Side-chain swaps in a nanobody against a sulfur carrier protein

The target is the molybdopterin synthase sulfur carrier subunit from Gemmatimonadota.

Target sequence: MLTSRLESAAIHVQLFARYADLLGAGSVELPAEGVATVGDVLARIRALPGGSDIGSGALVAVNLRQARPDQPVSPGDEVAVLPPLAGG

Starting nanobody, numbered sequentially along the chain: QVQLQESGGGLVQAGGSLRLSCAASERTDSLLLYGWFRQGPGKEREFAAAINWSDGSTYYADSVKGRFTISRDNDKNTVYLQMNSLKPDDTAVYYCAAADFVILELLGGRELYGYWGQGTQVTVSS

Here is the predicted structure of the unmutated complex.
């Protein structure tokens, strides 16, 4: 039974507004290995091609709630990365 | 470090078949996307096929769709490319590639793959 070996699990991340433009896509899958928190998600997103322009003001929502960098994430969570609101 | 090794290339007559293999190192848990690219004489390296390791979804360039099949063997950390109905235009060096993320809209972009094999030559004679 081939399913007895662990398969890679993925964290699905939605990118909004100019962040989607920077990465060329509205979503990305990241390996769950090494990605335990919101902070880990941000670090991985910033390491992608085009992601280095995602600044420190990026907001993350997990399951429709704004999340802090230390908040856990798991496969199956709805993770969204958004630019900060324009503030004058 | 992830290392990829292709095998299975060779000389084959038009209409024939070959099966390419790509063995990955033991660090496969972080690799979500595997692909095959090819570079014909005097041409740019171009996308042929990809497989999302997490769900098994497969993707093909129009030029190979219906003739090539990408597959995986989870137990061996190996990706295969079955090439049928080969044509002289399929002559190329075939490269295995991998990425530790998936962006569906950009699967054909060679610049998104961070890990590459050394390539295996496929020559299709008439």

All structures and outcomes described here are computed predictions, and none was measured in an experiment.

The first candidate combined two swaps in the binder, p.Ser30Arg in CDR1 and p.Leu104Glu in CDR3. Ser30 only grazed the target's Pro31, and Leu104 had no lasting contact. Applied to the starting binder, the pair was predicted to be beneficial for binding. Arg30 lay against the target's Glu33, while Glu104 stayed clear of the target. The longer reach at position 30 may have helped, but neither swap was tried alone. Both were kept, and this candidate became the reference, the best design so far and the base for further swaps.

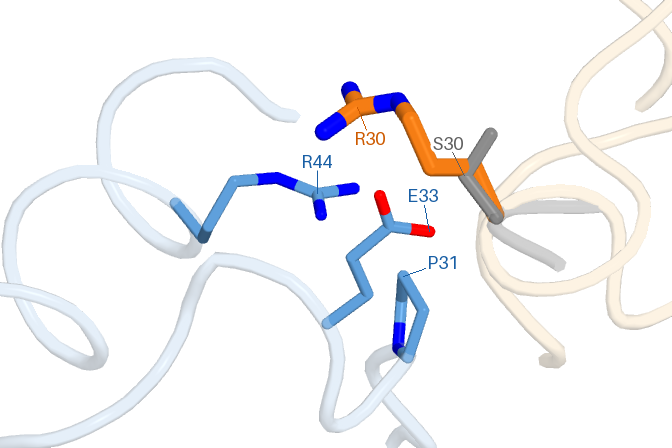
The p.Ser30Arg swap near the target's Pro31, Glu33 and Arg44, with the old side chain gray, the new one orange and target residues blue. Here and below, any dashes link polar atoms that lie close in one sampled model; some don't hold up in repeat predictions, and the text doesn't count them.

Next came p.Leu32Phe in CDR1, where leucine rested against the target's Glu29, Leu30 and Pro31. One would expect this variant to bind more weakly than the reference. Phenylalanine kept those neighbors and added the target's Ala10, so more contact did not mean a better fit. The rigid ring probably suited the space less well, and Leu32 stayed.

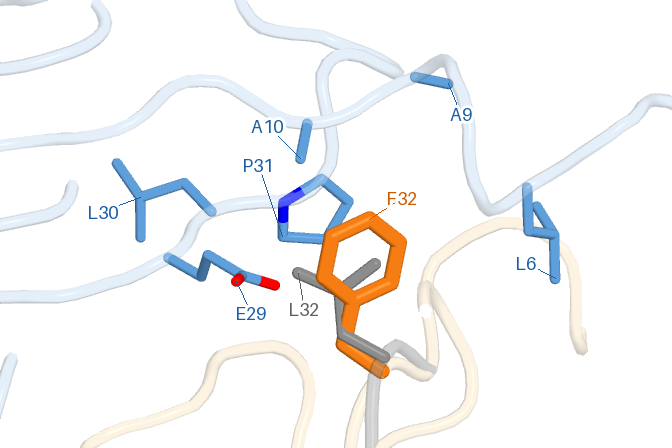
The p.Leu32Phe swap among the target's Ala10, Glu29, Leu30 and Pro31.

The swap p.Asp29Leu altered a CDR1 residue that lay against the target's Glu33, with the two negative charges close together. In the model, the leucine form gripped the target more tightly. Leu29 still touched Glu33, and the likely benefit was keeping that contact without the repulsion. It entered the reference.

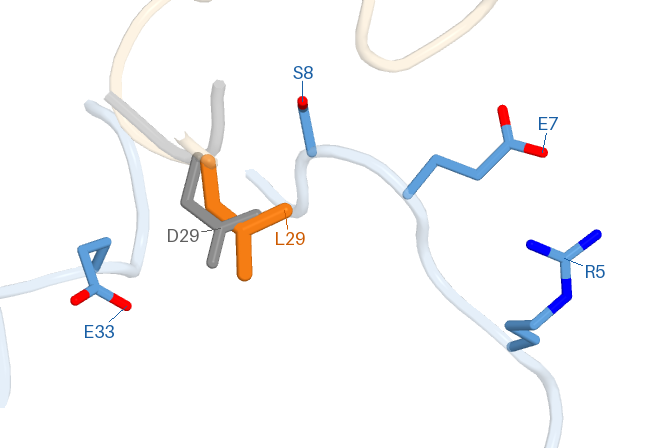
The p.Asp29Leu swap beside the target's Glu7, Ser8 and Glu33.

The following candidate paired p.Asp55Ser in CDR2 with p.Phe101Tyr in CDR3. Asp55 sat near the like charge of the target's Glu29, and Phe101 rested on its Val28 and Leu48. Against the target, this variant was predicted to perform better than the reference. Ser55 made no persistent contact, and Tyr101 kept both hydrophobic partners. The binder's Leu29 and Leu32 also reached the target's Ser8 and Ala10, respectively, and its Ser54 hydrogen-bonded to the Ser8 backbone. Relief of another repulsion is plausible, though the tyrosine may have contributed. Both swaps were carried forward.

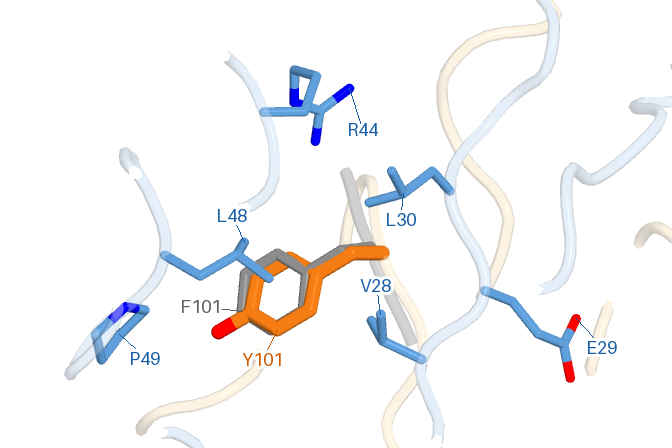
The p.Phe101Tyr swap with the target's Val28, Leu48 and Pro49.

Three swaps then came together: p.Leu29Arg, p.Leu31Lys and p.Tyr101Ser. Leu29 lay against the target's Leu6, Glu7, Ser8 and Glu33, Leu31 made a backbone hydrogen bond with its Ser8, and Tyr101 covered its Val28 and Leu48. The combination was predicted to be highly detrimental to binding. No reliable bound arrangement emerged, so new contacts could not be read. Serine is probably too small and polar to replace the ring, but the CDR1 swaps may also have mattered. None was kept.

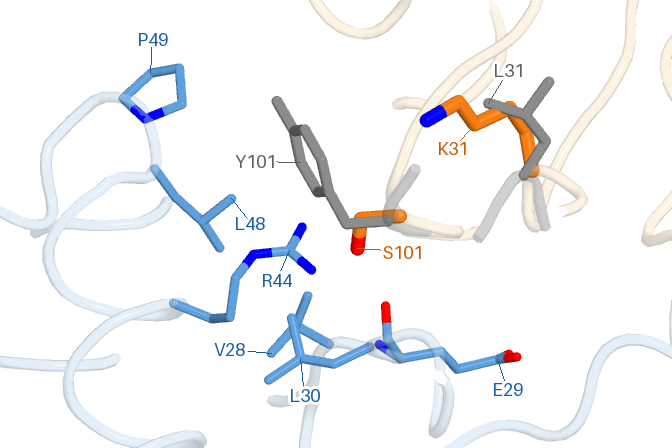
The p.Tyr101Ser and p.Leu31Lys swaps, overlaid on the earlier pose, with the target's Val28, Leu48 and Pro49.

In CDR3, p.Val102Thr replaced a residue that touched the target's Glu29 and formed a backbone-to-backbone hydrogen bond with it. One would expect the variant to bind much more weakly than the reference. Threonine retained both interactions, although the binder's Leu29 lost the target's Glu7 and Ser8, and its Leu32 also lost Ser8. The two side chains have nearly the same shape, so a hydroxyl may be poorly tolerated in place of a methyl here. The local contacts do not explain so large an effect. Val102 remained.

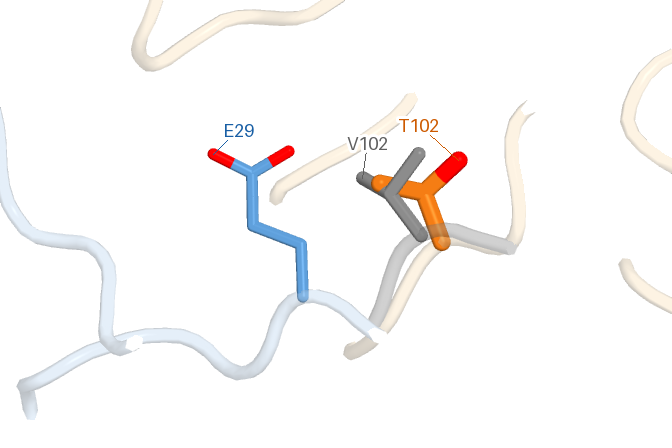
The p.Val102Thr swap next to the target's Glu29.

Another CDR3 candidate carried p.Asp100Glu and p.Glu105Pro. Asp100 held the target's Arg44 through a salt bridge and a backbone hydrogen bond, whereas Glu105 only brushed its Ala25. This form was predicted to grip the target far less tightly. Glu100 lost both bonds and merely skimmed the target's Glu29, Pro31 and Arg44, while Pro105 settled against Ala25. The longer acid may have spoiled the geometry, or proline may have constrained the loop. Both were discarded.

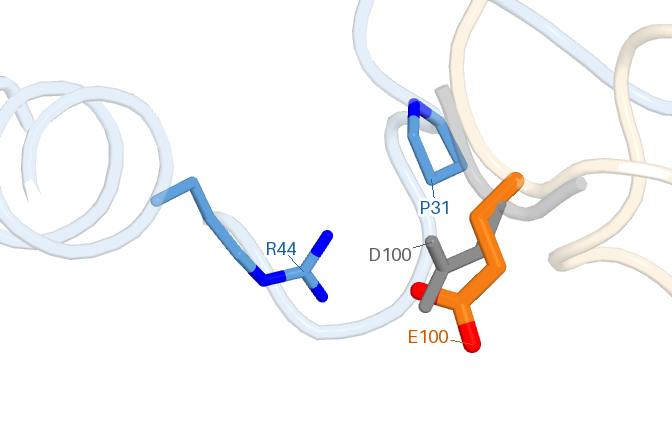
The p.Asp100Glu swap near the target's Pro31 and Arg44.

The swaps p.Leu29Asp, p.Tyr101Phe and p.Gly109Asp restored two starting residues and added an acid to CDR3. Leu29 touched the target's Leu6 through Ser8 and Glu33, Tyr101 touched its Val28 and Leu48, and Gly109 had no regular partner. The variant was predicted to perform worse than the reference. Phe101 kept the same partners and Asp109 found none. Asp29 made a backbone hydrogen bond with Glu33 but again brought like charges together, and the binder's Leu32 and Ser54 lost their contacts with the target's Ser8. Renewed repulsion would agree with the earlier single swap at position 29. The reference stood.

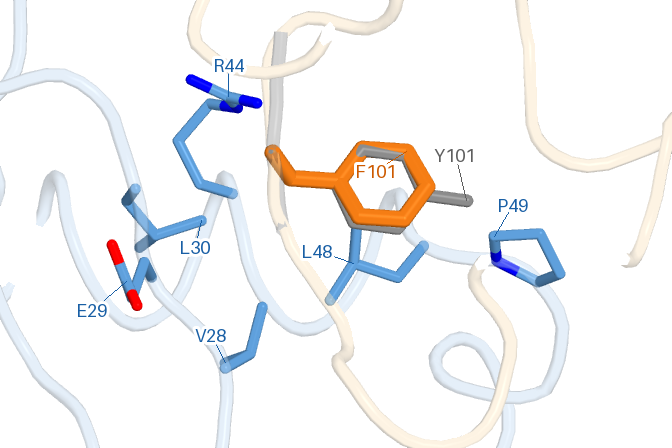
The p.Tyr101Phe swap with the target's Val28, Leu48 and Pro49.

The single swap p.Ile103Tyr enlarged a CDR3 residue that leaned on the target's Val28. Applied to this binder, it was predicted to harm binding severely. Tyr103 spread across the target's Ala25, Ser27 and Val28, but the binder's Leu32 and Ser54 let go of the target's Ser8. The bulky ring may have gained local contact at the cost of seating the other loops. Ile103 was retained.

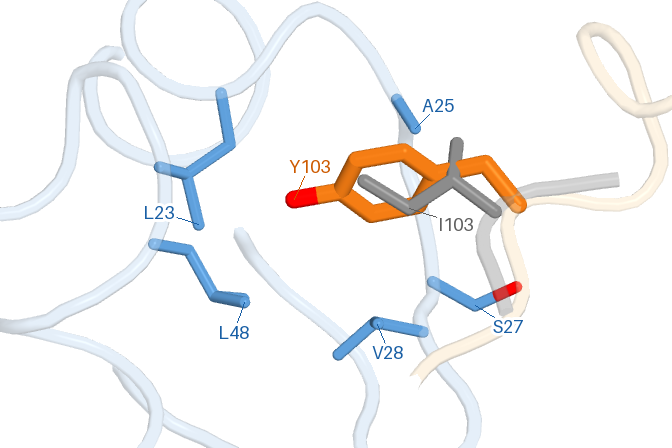
The p.Ile103Tyr swap beside the target's Ala25, Ser27 and Val28.

Next, p.Arg30Lys, p.Leu31Asn and p.Asp100Glu were combined. The old residues engaged the target's Glu33, Ser8 and Arg44, respectively. One would expect far weaker binding from this variant than from the reference. The binder shifted on the target, Lys30 only grazed Pro31 and Glu33, Asn31 had no lasting partner, and Leu29 lost Glu7, Ser8 and Glu33. Glu100 touched the target's Pro31 and did form a salt bridge with Arg44, though without the backbone hydrogen bond. Keeping that charge pair was evidently not enough with CDR1 loosened, and all three swaps were dropped.

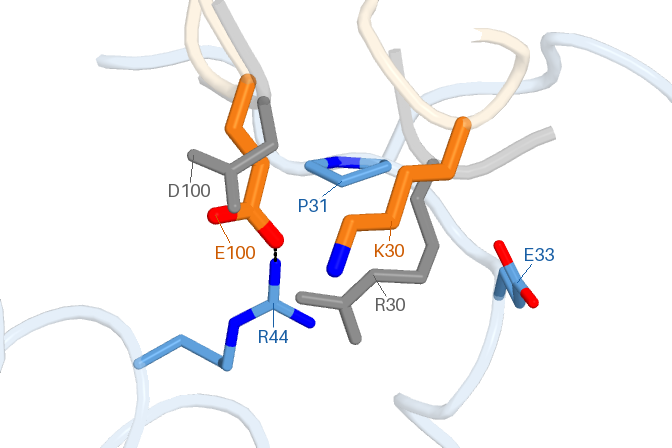
The p.Asp100Glu and p.Arg30Lys swaps near the target's Pro31, Glu33 and Arg44.

The pair p.Leu29Tyr and p.Asp100Leu changed the leucine lying between the target's Leu6 to Ser8 stretch and Glu33, along with the aspartate bound to its Arg44. The resulting form was predicted to hold the target much less tightly. The model could not place it with confidence. Leucine cannot make a salt bridge, and tyrosine may have crowded position 29, but their effects could not be separated. Neither was adopted.

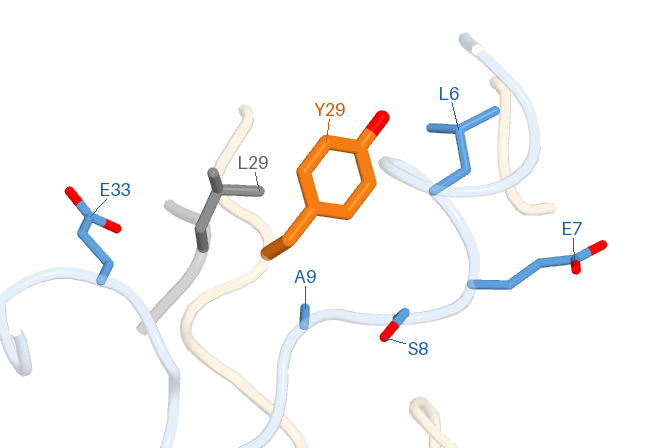
The p.Leu29Tyr swap with the target's Leu6, Glu7, Ser8 and Glu33.

A further candidate contained p.Arg27Tyr, p.Leu31Pro and p.Val102Gly. Arg27 in CDR1 had no consistent contact, while Leu31 and Val102 made backbone hydrogen bonds with the target's Ser8 and Glu29, respectively. Its predicted performance was far below that of the reference, and no dependable complex was obtained. Proline lacks a backbone amide hydrogen, and glycine gives up side-chain contact while adding flexibility, so either could have unsettled a bonded segment. The reference was unchanged.

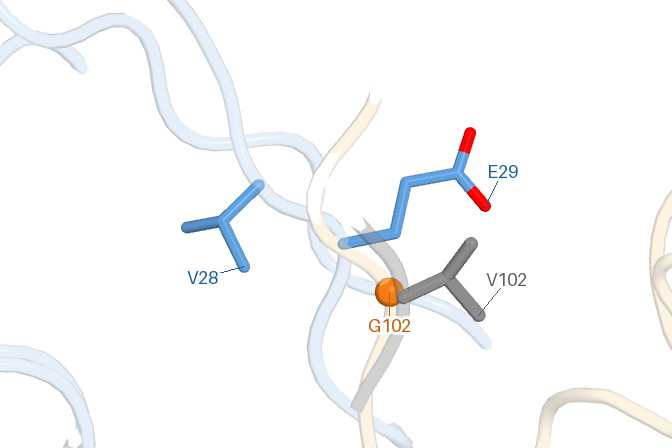
The p.Val102Gly swap next to the target's Val28 and Glu29.

With p.Leu106Tyr, the change fell on a CDR3 residue that only just reached the target's Leu23. The swap was predicted to be strongly detrimental to binding. Tyr106 hydrogen-bonded to the backbone of the target's Gly24 and the binder's Ile103 gained Ala25, but its Ser54 lost the bond to the target's Ser8. As at position 103, a new ring may have disturbed the fit elsewhere, although these contacts hardly account for the size of the drop. Leu106 stayed.

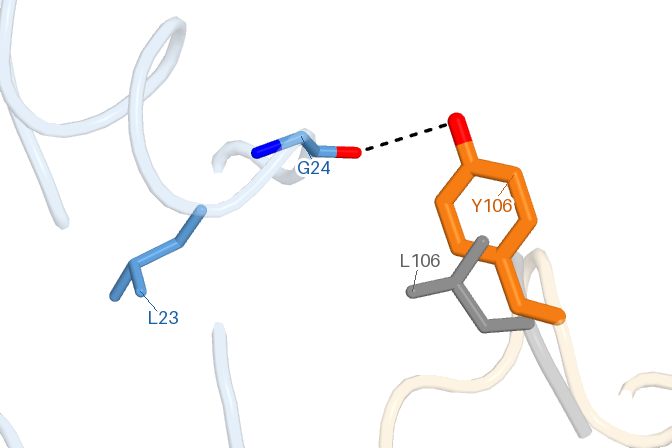
The p.Leu106Tyr swap near the target's Leu23 and Gly24.

The swaps p.Gly108Arg, p.Glu111Arg and p.Leu112Ser involved three CDR3 residues with no sustained target contact in the reference. One would expect this variant to bind the target more tightly. The new residues made no lasting contact either, and the binder's Leu29 and Leu32 lost the target's Glu7 and Ser8, respectively, so contacts do not explain the gain. Added positive charge might suit a site bearing several glutamates, or the loop's conformational preferences might have changed. All three entered the reference.

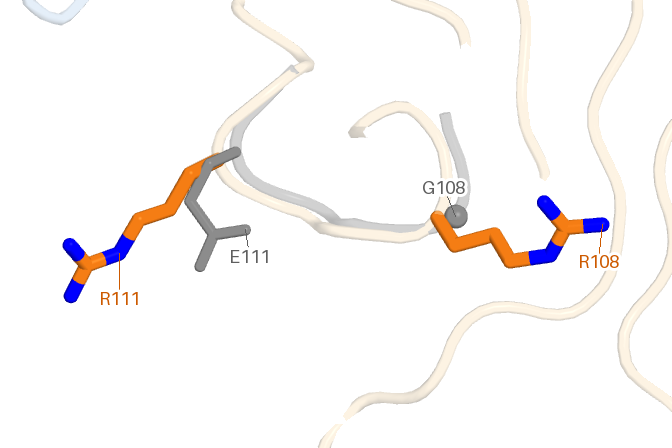
The p.Gly108Arg and p.Glu111Arg swaps, with no target residue close enough to be drawn.

The neighboring swaps p.Asp100Ser and p.Tyr101Thr replaced the binder's partner for the target's Arg44 and its ring over Val28 and Leu48. This form was predicted to grip the target far less tightly, and its position on the target was uncertain. Two small polar residues presumably could supply neither the charge pair nor the hydrophobic cover. Both were rejected.

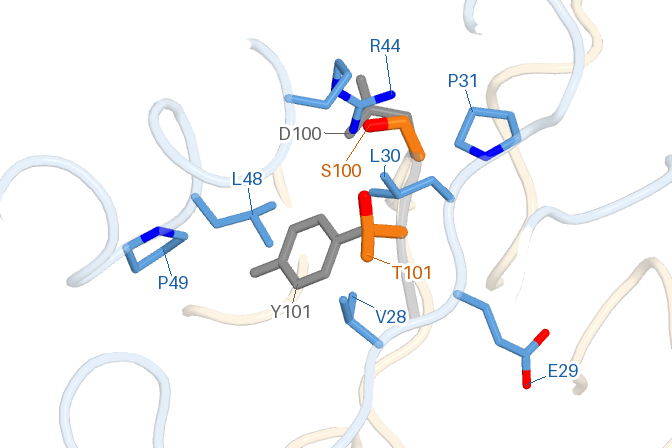
The p.Tyr101Thr and p.Asp100Ser swaps, overlaid on the earlier pose, with the target's Val28, Arg44 and Leu48.

Then p.Leu32Tyr was paired with p.Tyr101Ile. Leu32 lay along the target's Glu29, Leu30 and Pro31, and Tyr101 against its Val28 and Leu48. The variant was predicted to perform much worse than the reference, with no trustworthy binding pose. A ring at position 32 had already been unfavorable alone, and branched isoleucine may be a poor substitute for the flat ring at 101. Neither swap was kept.

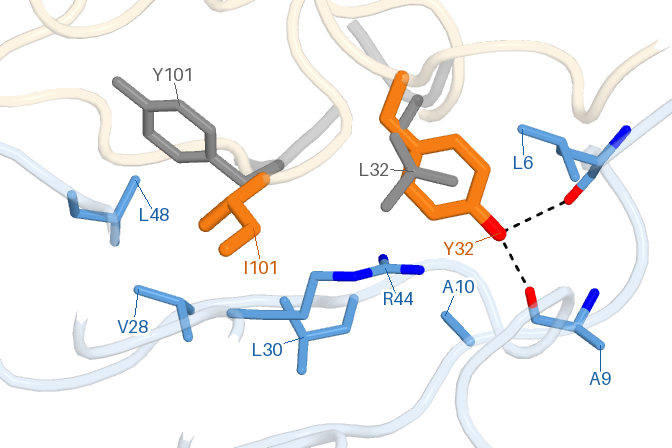
The p.Tyr101Ile and p.Leu32Tyr swaps among the target's Ala10, Val28, Leu30 and Leu48.

The swap p.Arg30Glu reversed the charge of a residue that now touched the target's Pro31 and Glu33 and made a backbone hydrogen bond with the latter. Applied to this binder, it was predicted to be roughly neutral for binding. Glu30 kept only the contact with Pro31. This suggests that neither positive charge at position 30 nor its link to Glu33 was essential. With no clear gain, Arg30 remained.

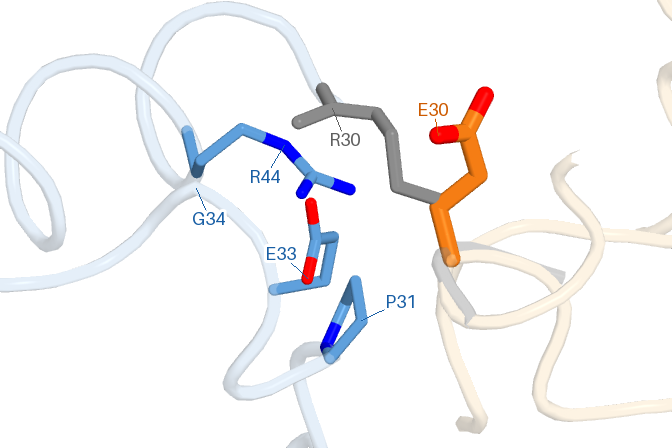
The p.Arg30Glu swap beside the target's Pro31 and Glu33.

Another candidate brought together p.Arg30Tyr, p.Asp100Ala and p.Ile103Asn. Arg30 engaged the target's Pro31 and Glu33, Asp100 its Arg44, and Ile103 its Val28. One would expect this variant to bind much more weakly than the reference. The model gave no convincing placement. Removing a salt bridge while making a hydrophobic contact polar is a plausible cause, though no swap can be singled out. The reference was retained.

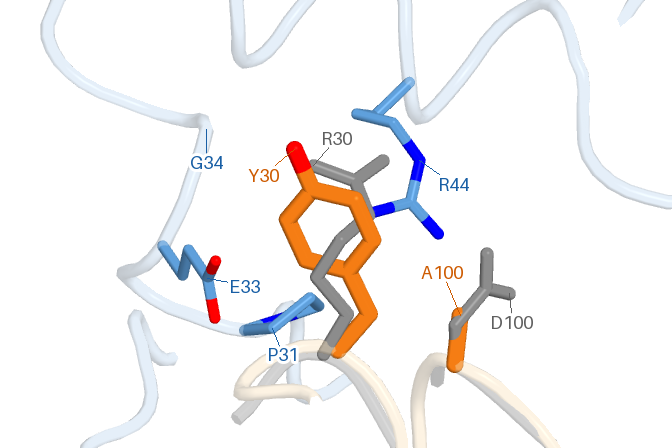
The p.Arg30Tyr and p.Asp100Ala swaps, overlaid on the earlier pose, with the target's Pro31, Glu33 and Arg44.

The pair p.Arg30Gly and p.Tyr101His altered the residue against the target's Pro31 and Glu33 and the ring against its Val28 and Leu48. This form was predicted to grip the target less tightly. Gly30 scarcely reached its former partners, His101 kept both of its own, and the binder's framework Asn74 gained a hydrogen bond to the target's Glu7. Lost side-chain contact at 30 or a smaller, more polar ring at 101 could explain the decline. Neither swap was carried forward.

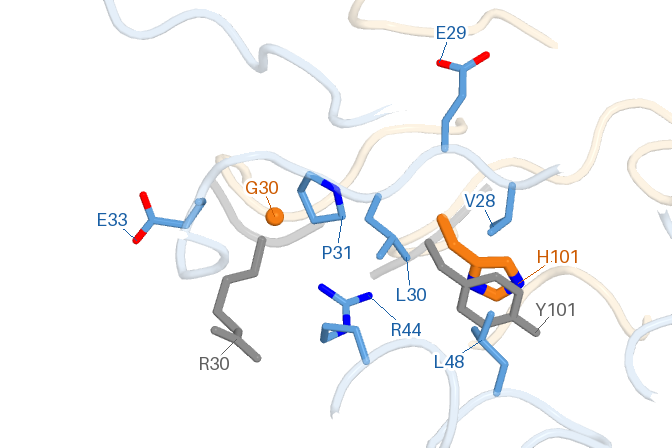
The p.Tyr101His and p.Arg30Gly swaps with the target's Val28, Pro31, Glu33 and Leu48.

The best design overall therefore carried p.Asp29Leu, p.Ser30Arg, p.Asp55Ser, p.Phe101Tyr, p.Leu104Glu, p.Gly108Arg, p.Glu111Arg and p.Leu112Ser. It was predicted to bind far better than the starting nanobody, with a confidently modelled interface.

Final sequence: QVQLQESGGGLVQAGGSLRLSCAASERTLRLLLYGWFRQGPGKEREFAAAINWSSGSTYYADSVKGRFTISRDNDKNTVYLQMNSLKPDDTAVYYCAAADYVIEELLRGRRSYGYWGQGTQVTVSS

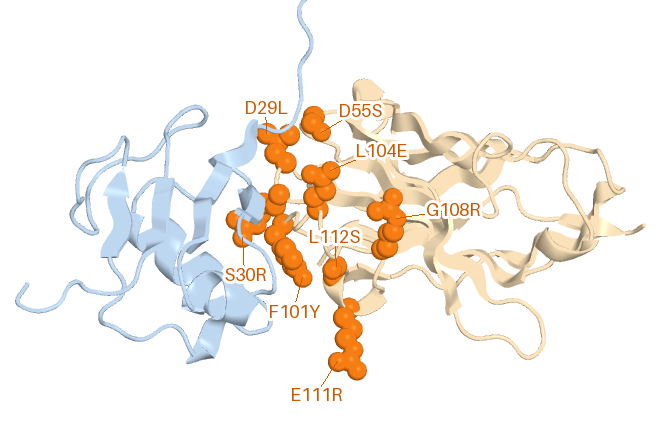
The whole final complex, with the target pale blue, the binder pale orange and side chains that differ from the start as orange spheres.

For this target, the predictions favor a closely fitted CDR3 segment from position 100 to 103: aspartate facing the target's Arg44, an aromatic ring such as tyrosine over its Val28 and Leu48, valine pairing backbones with its Glu29, and isoleucine against its Val28. Every candidate that replaced the binder's Asp100 or gave up the ring at 101 fared far worse, although each also carried other swaps.

In CDR1, the predictions favor leucine at 29 near the target's Ser8 and Glu33, and leucine at 32 along its Glu29 to Pro31. Position 30 accepted a long side chain of either charge against the target's Pro31. In the final model, the binder's Asn52 and Ser54 added hydrogen bonds to the target's Glu29 and Ser8 backbone, respectively, and its framework Arg72 formed a salt bridge with Glu7.

The predictions argue against an acid at binder position 29 and, less certainly, at 55, both of which lie near target glutamates. They also disfavor threonine at 102 and larger aromatic residues at 32, 103 and 106, even where those rings add contacts.